Scientist: We start with an antibody Fv against HypA, a hydrogenase nickel incorporation protein from Pseudomonadota.

Target: MHELGLSRNIVSIVRENAGDQPVSRVKLAIGPLACVETKALEFCWEIVTQDSPLNGAKLEIVEAEADTFLIKEFELGEVA

Starting design: VH: EVTLKESGPALVKPTQTLTLTCTFSGFSLSSTGMVVGWIRQPPGKALEWLANIYSNGNKFYNPSLKNRLTISKDTSKNQVVLTMTNMDPVDTATYYCARVRLVLLNVWGQGTMVTVSS VL: DIQMTQSPSSLSASVGDRVTITCLASEDIYNQLAWYQQKPGKAPKLLIYAADKLQSGVPSRFSGSGSGTDYTLTISSLQPEDFATYYCQQVFDRPRTFGGGTKVEIK

Structure prediction before any mutation:
């Protein structure tokens, strides 16, 4: 599923900005024409994040228009 | 070698709160990619997932039970604790903790039987 | 919630028989199905993941197949130690639900 590639891309972008800091939440804006199945995205997210600082990060998906698919923000978790 | 062991009361009365502890070894919940879950099985019936907790402290609950469940961790003691409120005889089950890897329950504890009876 | 319907609920077979157990999902789970073996008084043991991949240490007489909503566990030549209850679990969507189980009895 193409949601696997999308999940990998999100992880790559977030890690570039957060480094090795834990991430607790990632907010995505997804439009109805983006051709993304939310259940598949959430499944792929759990698989792709398993061995990273994003392990356990919750996806928050907000509505957007057209074919939008972008990362709105992410939240850092607790630092040890 | 990864091991997990459940502990808690064998008998609780209806309406009481159940507290179960999972003590594990061979991994740390502070390690990247570590997830611990709880599953129950009523006698002679199917398995039911209850909750997962991640190393970052985030938690996911079975929606049918989320108002009754609390999961927490003590990383320094290698422990995960499940609390379930307002116990009822239908909650009589064997309770298992397990290590979760890539959404799979790949290592299970031996289970602890909890009977809910007056 | 994705419902898992497992059949048969029980079966009896002789050592050496080919045994087939079926699991039906209420919607597509994209091969994200696990099979577990549970012996009396013991915790479940993972046999198969991703519908058709054997877990390490599982005998090759166990195999999984299927796609979409229809999945099958096969034991090609039943052995005495295969007396157990078998469960499927979909791992695609939360809550990750189990089938009702199939008890396999050796004649």
């Amino acid at each position: 599923m193409h949601e696997l590639g999308l999940s990998r891309n999100i992880v790559s972008i977030v890690r570039e900005n957060a480094g090795d800091q834990p991430v607790s939440r990632v907010k995505l804006a997804i439009g109805p024409l983006a051709c993304v199945e939310t259940k598949a995205l959430e499944f792929c997210w759990e698989i792709v994040t398993q061995d990273s600082p994003l392990n356990g990060a919750k996806l928050e998906i907000v509505e957007a228009e057209a074919d939008t698919f972008l990362i709105k923000e992410f939240e850092l978790g607790e630092v040890a | 070698e990864v091991t997990l062991k459940e502990s808690g009361p064998a008998l609780v009365k209806p309406t009481q709160t159940l507290t179960l502890t999972c003590t594990f070894s061979g991994f740390s919940l502070s390690s990247t990619g570590m997830v611990v879950g709880w599953i129950r099985q009523p006698p002679g019936k199917a398995l039911e997932w209850l909750a997962n907790i991640y190393s970052n402290g985030n938690k996911f609950y079975n929606p049918s039970l989320k108002n009754r469940l609390t999961i927490s961790k003590d990383t320094s003691k290698n422990q995960v604790v499940l609390t379930m409120t307002n116990m009822d005889p239908v909650d009589t089950a064997t309770y298992y903790c397990a290590r979760v890897r890539l959404v799979l329950l790949n290592v299970w504890g031996q289970g602890t039987m909890v009977t809910v009876s007056s | 919630d994705i419902q898992m319907t497992q059949s048969p609920s029980s079966l009896s077979a002789s050592v050496g028989d080919r045994v087939t157990i079926t699991c039906l999902a209420s919607e597509d789970i994209y091969n994200q199905l696990a099979w577990y073996q549970q012996k009396p008084g013991k915790a479940p043991k993972l046999l198969i993941y991703a519908a058709d991949k054997l877990q390490s240490g599982v005998p090759s007489r166990f195999s999984g197949s299927g796609s979409g909503t229809d999945y099958t566990l096969t034991i090609s030549s039943l052995q005495p130690e295969d007396f157990a209850t078998y469960y499927c679990q979909q791992v695609f969507d939360r809550p990750r639900t189990f089938g009702g189980g199939t008890k396999v009895e050796i004649k």

With each chain numbered sequentially, how does the antibody sit?

Colleague: Every structure and effect here comes from a computed assessment of the interface, not from measurement. The light chain and CDR-H3 cover the target's helical stretch from Lys39 to Gln50. CDR-H1 and CDR-H2 follow the adjoining loop to target Lys58.

Scientist: In the model, does heavy p.Val103Thr tighten or loosen the complex?

Colleague: It loosens it greatly. Heavy Val103, in CDR-H3, rests against target Phe43, Glu46 and Ile47, while the mutant cannot be placed reliably. Threonine is similar in size, so its hydroxyl probably suits this largely greasy patch poorly.

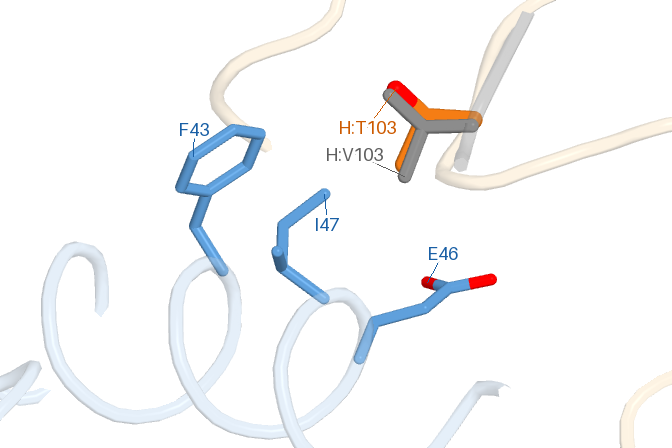
Heavy p.Val103Thr overlaid on the earlier pose, with the old side chain gray, the new one orange, and target Phe43, Glu46 and Ile47 blue. Here and below, any dashes link polar atoms that lie close in one sampled model; some don't hold up in repeat predictions, and the text doesn't count them.

Scientist: Is heavy p.Asn58Thr enhancing, neutral or detrimental for predicted affinity?

Colleague: Neutral, so the starting design remains the current lead. In CDR-H2, heavy Asn58 hydrogen-bonds to the backbone of target Ser24 and Gly56. Threonine keeps the Gly56 bond and the contact with target Lys58. Added packing on Gly56 may offset losing the Ser24 bond and heavy Lys59's backbone bond to target Lys58.

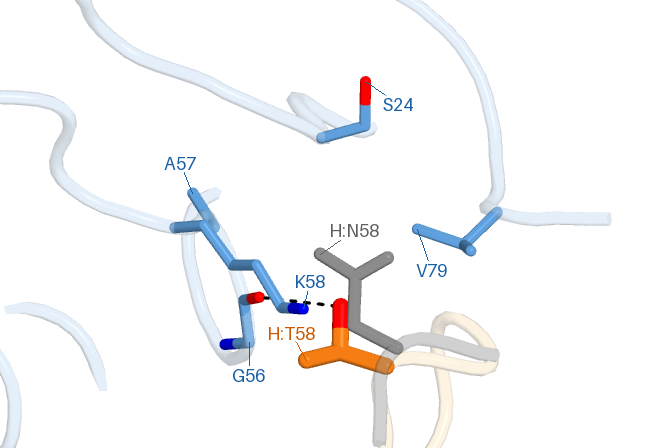
Heavy p.Asn58Thr beside target Ser24, Gly56 and Lys58.

Scientist: Is heavy p.Gly33Leu with light p.Glu27Asp an upgrade or a downgrade?

Colleague: A steep predicted downgrade, with no dependable pose. The backbone of heavy Gly33 bonds to target Gln50, and light Glu27 forms a salt bridge with target Lys39. Leucine may crowd that close approach, and the shorter aspartate may not reach, but their effects cannot be separated.

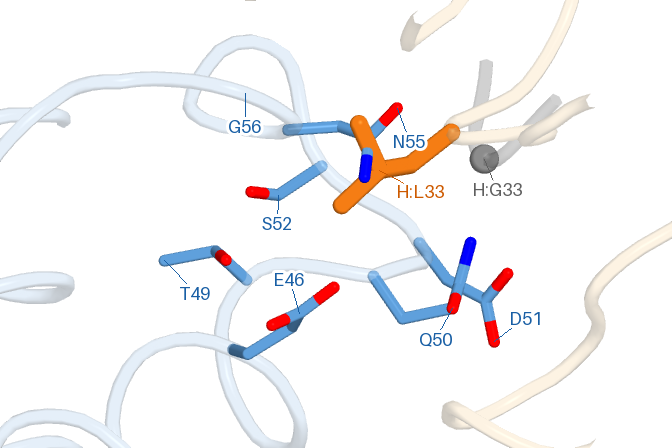
Heavy p.Gly33Leu overlaid on the earlier pose, near target Gln50, Asp51 and Ser52.

Scientist: What happens to binding with heavy p.Leu102Gly?

Colleague: It is predicted to go up, and this mutant becomes the current lead. This CDR-H3 position stops packing against target Ile47 and Gln50 but keeps its backbone bond to Gln50. Heavy Tyr54 gains packing on target Glu46, heavy Thr32 trades target Asp51 for Pro53, and heavy Gly33 loses its bonds to Gln50. Glycine may let the loops settle better, though this mixed exchange offers no clear explanation.

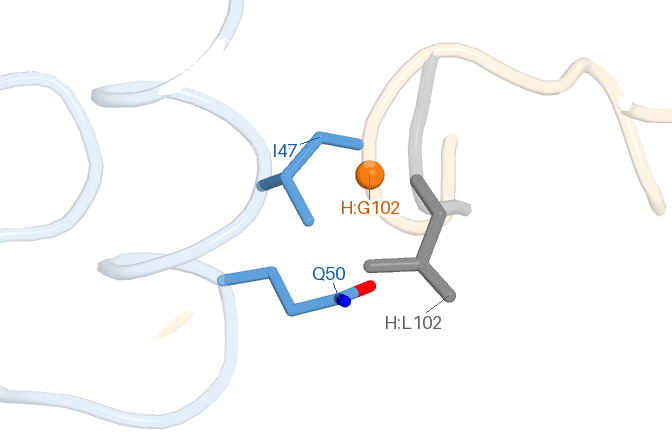
Heavy p.Leu102Gly beside target Ile47 and Gln50.

Scientist: Briefly, how does heavy p.Asn56Ser change binding?

Colleague: It sharply erodes predicted binding and leaves the placement uncertain. Heavy Asn56, in CDR-H2, hydrogen-bonds to the backbone of target Val23, Asn55 and Gly56. Serine's shorter side chain probably cannot span the network that the amide supports.

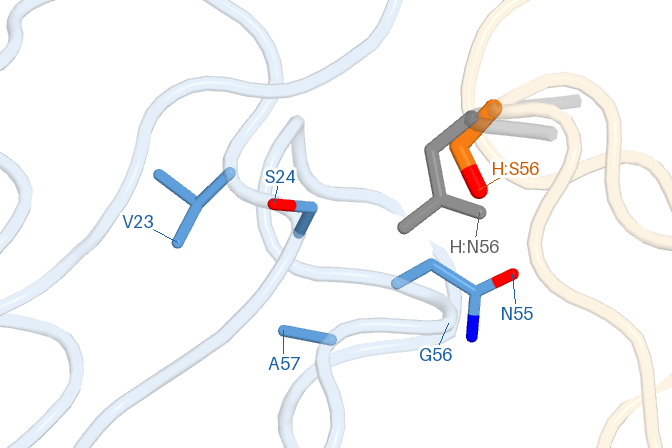
Heavy p.Asn56Ser overlaid on the earlier pose, near target Val23, Asn55 and Gly56.

Scientist: Do heavy p.Tyr54Thr and heavy p.Arg101Asn together tighten or loosen the modelled complex?

Colleague: They loosen it severely, and no convincing pose emerges. Heavy Tyr54 hydrogen-bonds to target Glu46 and lies against Asn55 and Gly56, while heavy Arg101 pairs with target Asp51. Losing the ring, the charge or both could be responsible.

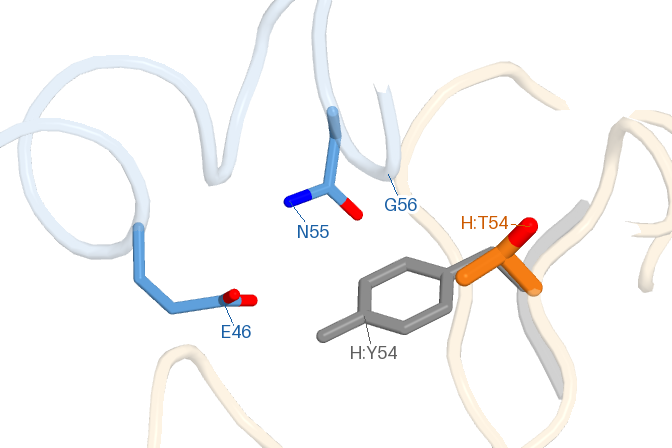
Heavy p.Tyr54Thr overlaid on the earlier pose, near target Glu46, Asn55 and Gly56.

Scientist: How would you classify light p.Phe92Ala?

Colleague: Strongly detrimental to predicted affinity. Light Phe92, in CDR-L3, covers target Lys39, Ala40 and Phe43. The mutant's position is unresolved, but a methyl group presumably leaves much of that helix surface bare.

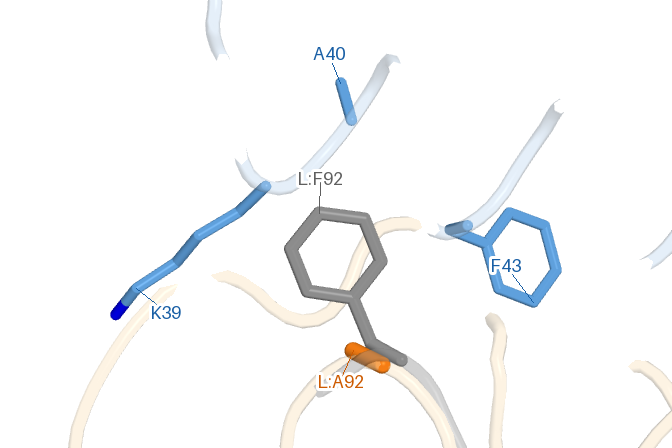
Light p.Phe92Ala overlaid on the earlier pose, near target Lys39, Ala40 and Phe43.

Scientist: Is heavy p.Met34Ser with light p.Phe92Ile an upgrade or a downgrade?

Colleague: A large downgrade in the model, without a trustworthy pose. Heavy Met34 only grazes target Asn55, though it could support CDR-H1. Branched isoleucine may be a poor substitute for light Phe92's flat ring on the helix. That fits the alanine result, but either swap could contribute.

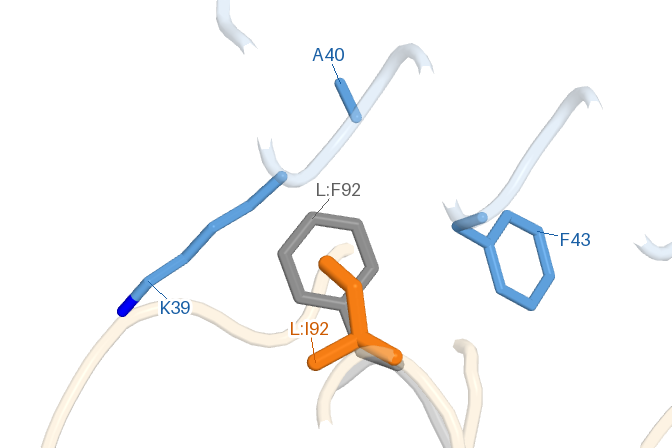
Light p.Phe92Ile overlaid on the earlier pose, near target Lys39, Ala40 and Phe43.

Scientist: What happens to binding with heavy p.Asn58Ser?

Colleague: It is expected to fall steeply, and the new contacts cannot be read reliably. Serine may miss asparagine's bonds to target Ser24 and Gly56 while lacking the methyl group that could help threonine compensate. The threonine result comes from an earlier lead, however.

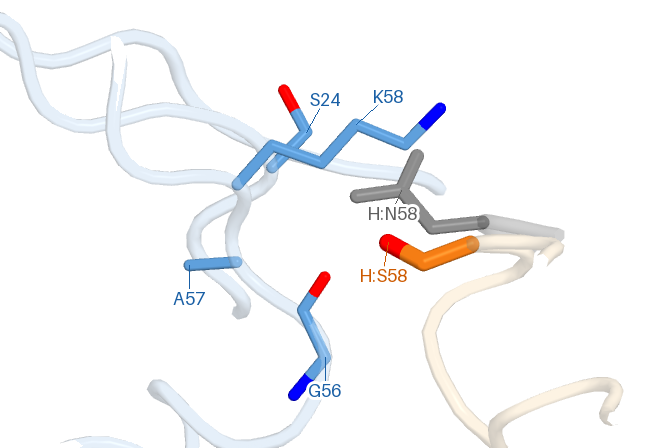
Heavy p.Asn58Ser overlaid on the earlier pose, near target Ser24, Gly56 and Lys58.

Scientist: How does heavy p.Thr32Lys change binding?

Colleague: It badly erodes computed binding, leaving no settled arrangement. Heavy Thr32, in CDR-H1, nestles against target Ser52 and Pro53, where a long, charged lysine may be hard to accommodate.

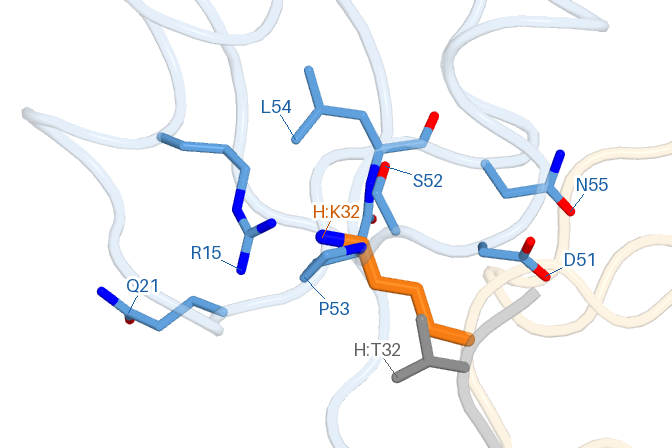
Heavy p.Thr32Lys overlaid on the earlier pose, near target Asp51, Ser52 and Pro53.

Scientist: Does heavy p.Asn58Glu with light p.Asp93Gly tighten or loosen the modelled complex?

Colleague: It loosens it greatly, and the pose is uncertain. Glutamate cannot donate hydrogen bonds to the target backbone as asparagine can, and glycine removes light Asp93's salt bridge to target Lys39. Either loss might account for it.

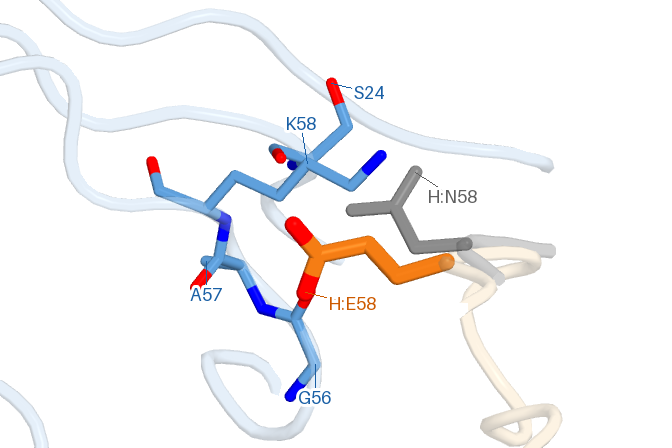
Heavy p.Asn58Glu overlaid on the earlier pose, near target Ser24, Gly56 and Lys58.

Scientist: Is light p.Gln32Arg enhancing, neutral or detrimental?

Colleague: Highly detrimental, by prediction. Light Gln32, in CDR-L1, leans on target Phe43. Arginine may bring too much length and charge there, although its contacts are too uncertain to tell.

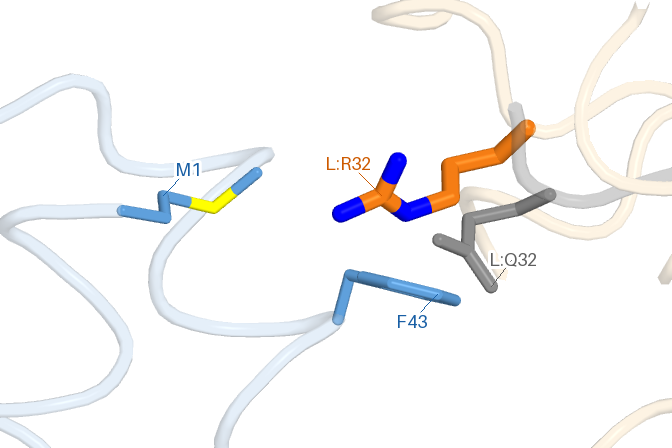
Light p.Gln32Arg with target Met1 and Phe43.

Scientist: Is heavy p.Leu29Val an upgrade or a downgrade?

Colleague: A predicted upgrade, and it joins heavy Gly102 in the current lead. Neither side chain steadily touches the target. Nearby, the backbones of heavy Thr32 and Met34 gain bonds to target Asn55, and heavy Val35 meets target Gln50, while Thr32 leaves target Pro53. The smaller residue probably acts indirectly by reshaping CDR-H1.

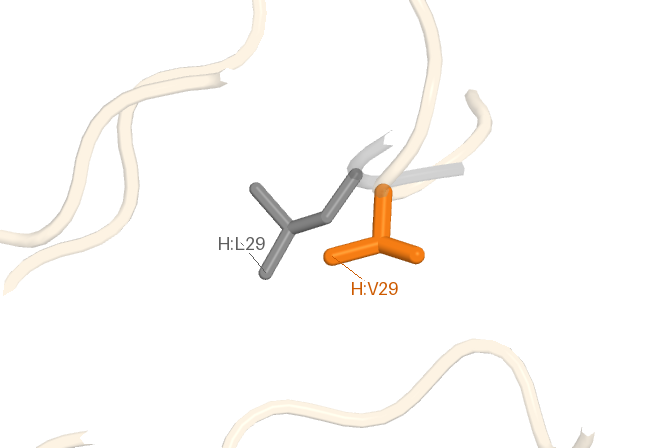
Heavy p.Leu29Val, with no target residue close enough to draw.

Scientist: What happens to binding with heavy p.Phe60Trp and heavy p.Gly102Gln?

Colleague: It goes up in the model, and both swaps enter the current lead. Tryptophan lies against target Lys58, as phenylalanine does. Glutamine keeps the backbone bond to target Gln50, adds hydrogen bonds to Gln50 and the Ile47 backbone, and packs against Ile47. Heavy Tyr54 loses its contact with target Asn55. Glutamine's polar tip may offer what leucine lacks, but neither swap can take the credit alone.

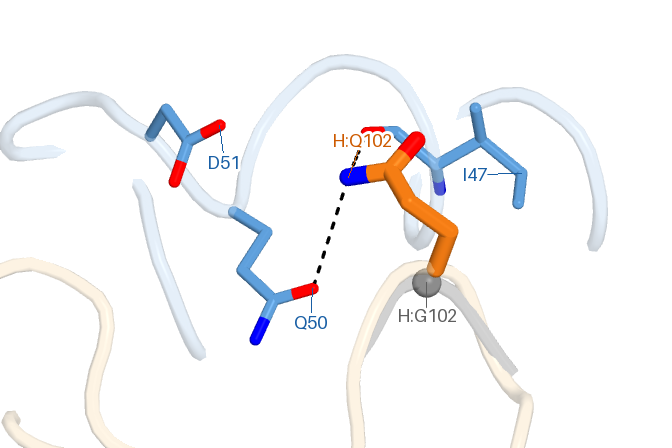
Heavy p.Gly102Gln beside target Ile47, Gln50 and Asp51.

Scientist: How does light p.Val91Met change binding?

Colleague: It erodes predicted binding, so the current lead stands. Both residues merely brush target Phe43 from CDR-L3. Elsewhere, heavy Trp60 leaves target Lys58, heavy Gln102 loses its side-chain bond to target Gln50, and a salt bridge between heavy framework Lys73 and target Glu78 disappears. The longer methionine may shift how the antibody sits.

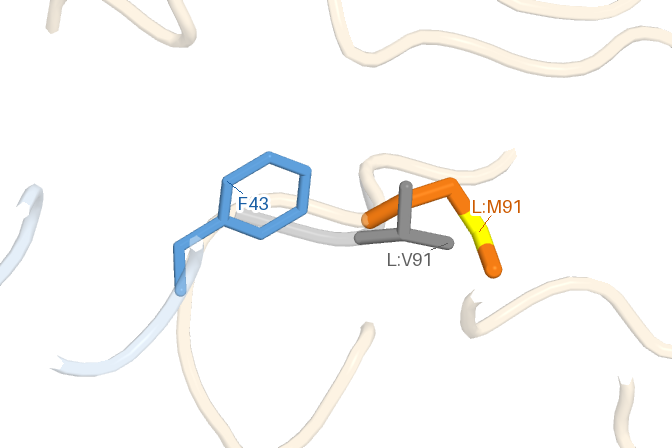
Light p.Val91Met beside target Phe43.

Scientist: Do heavy p.Asn58Trp and heavy p.Arg101Ala tighten or loosen the modelled complex?

Colleague: They loosen it and are not kept. Tryptophan touches target Gly56 but lacks asparagine's bonds to the backbone. Alanine gives up the salt bridge to target Asp51 and scarcely reaches Gln50. Contacts with target Lys58 and Glu78 also go. Lost polar pairing at either position could explain the drop.

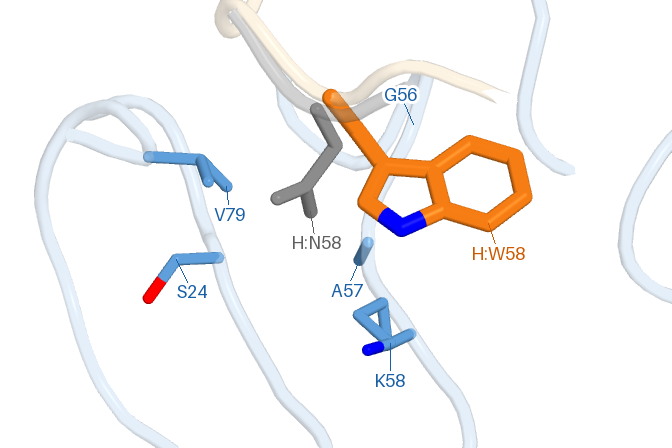
Heavy p.Asn58Trp beside target Ser24, Gly56 and Lys58.

Scientist: Which design comes out best overall?

Colleague: The one carrying heavy p.Leu29Val, p.Phe60Trp and p.Leu102Gln relative to the start. Its predicted binding is far better, and its interface is modelled with confidence.

Final design: VH: EVTLKESGPALVKPTQTLTLTCTFSGFSVSSTGMVVGWIRQPPGKALEWLANIYSNGNKWYNPSLKNRLTISKDTSKNQVVLTMTNMDPVDTATYYCARVRQVLLNVWGQGTMVTVSS VL: DIQMTQSPSSLSASVGDRVTITCLASEDIYNQLAWYQQKPGKAPKLLIYAADKLQSGVPSRFSGSGSGTDYTLTISSLQPEDFATYYCQQVFDRPRTFGGGTKVEIK

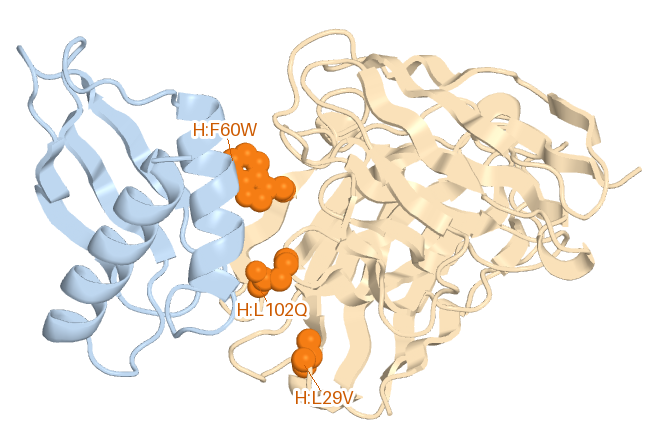
The whole final complex, with the target pale blue, the binder pale orange and the changed side chains as orange spheres.

Scientist: What does this target want from a binder?

Colleague: Around target Phe43, the predictions favor nonpolar heavy Val103, aromatic light Phe92 and uncharged light Gln32. The favored design also matches charges: light Glu27 and Asp93 with target Lys39, light Arg94 and Arg96 with target Glu46, and heavy Arg101 with target Asp51.

Along the target backbone near Gly56, they favor asparagines at heavy 56 and 58, beside the ring of heavy Tyr54, with threonine tolerated at 58 in the starting design. They also favor compact heavy Val29 and Thr32 in CDR-H1, and heavy Gln102 together with Trp60.

They argue against serine in place of those asparagines, a hydroxyl at heavy 103, removing the ring at light 92, methionine at light 91, and long positive side chains at position 32 of either chain.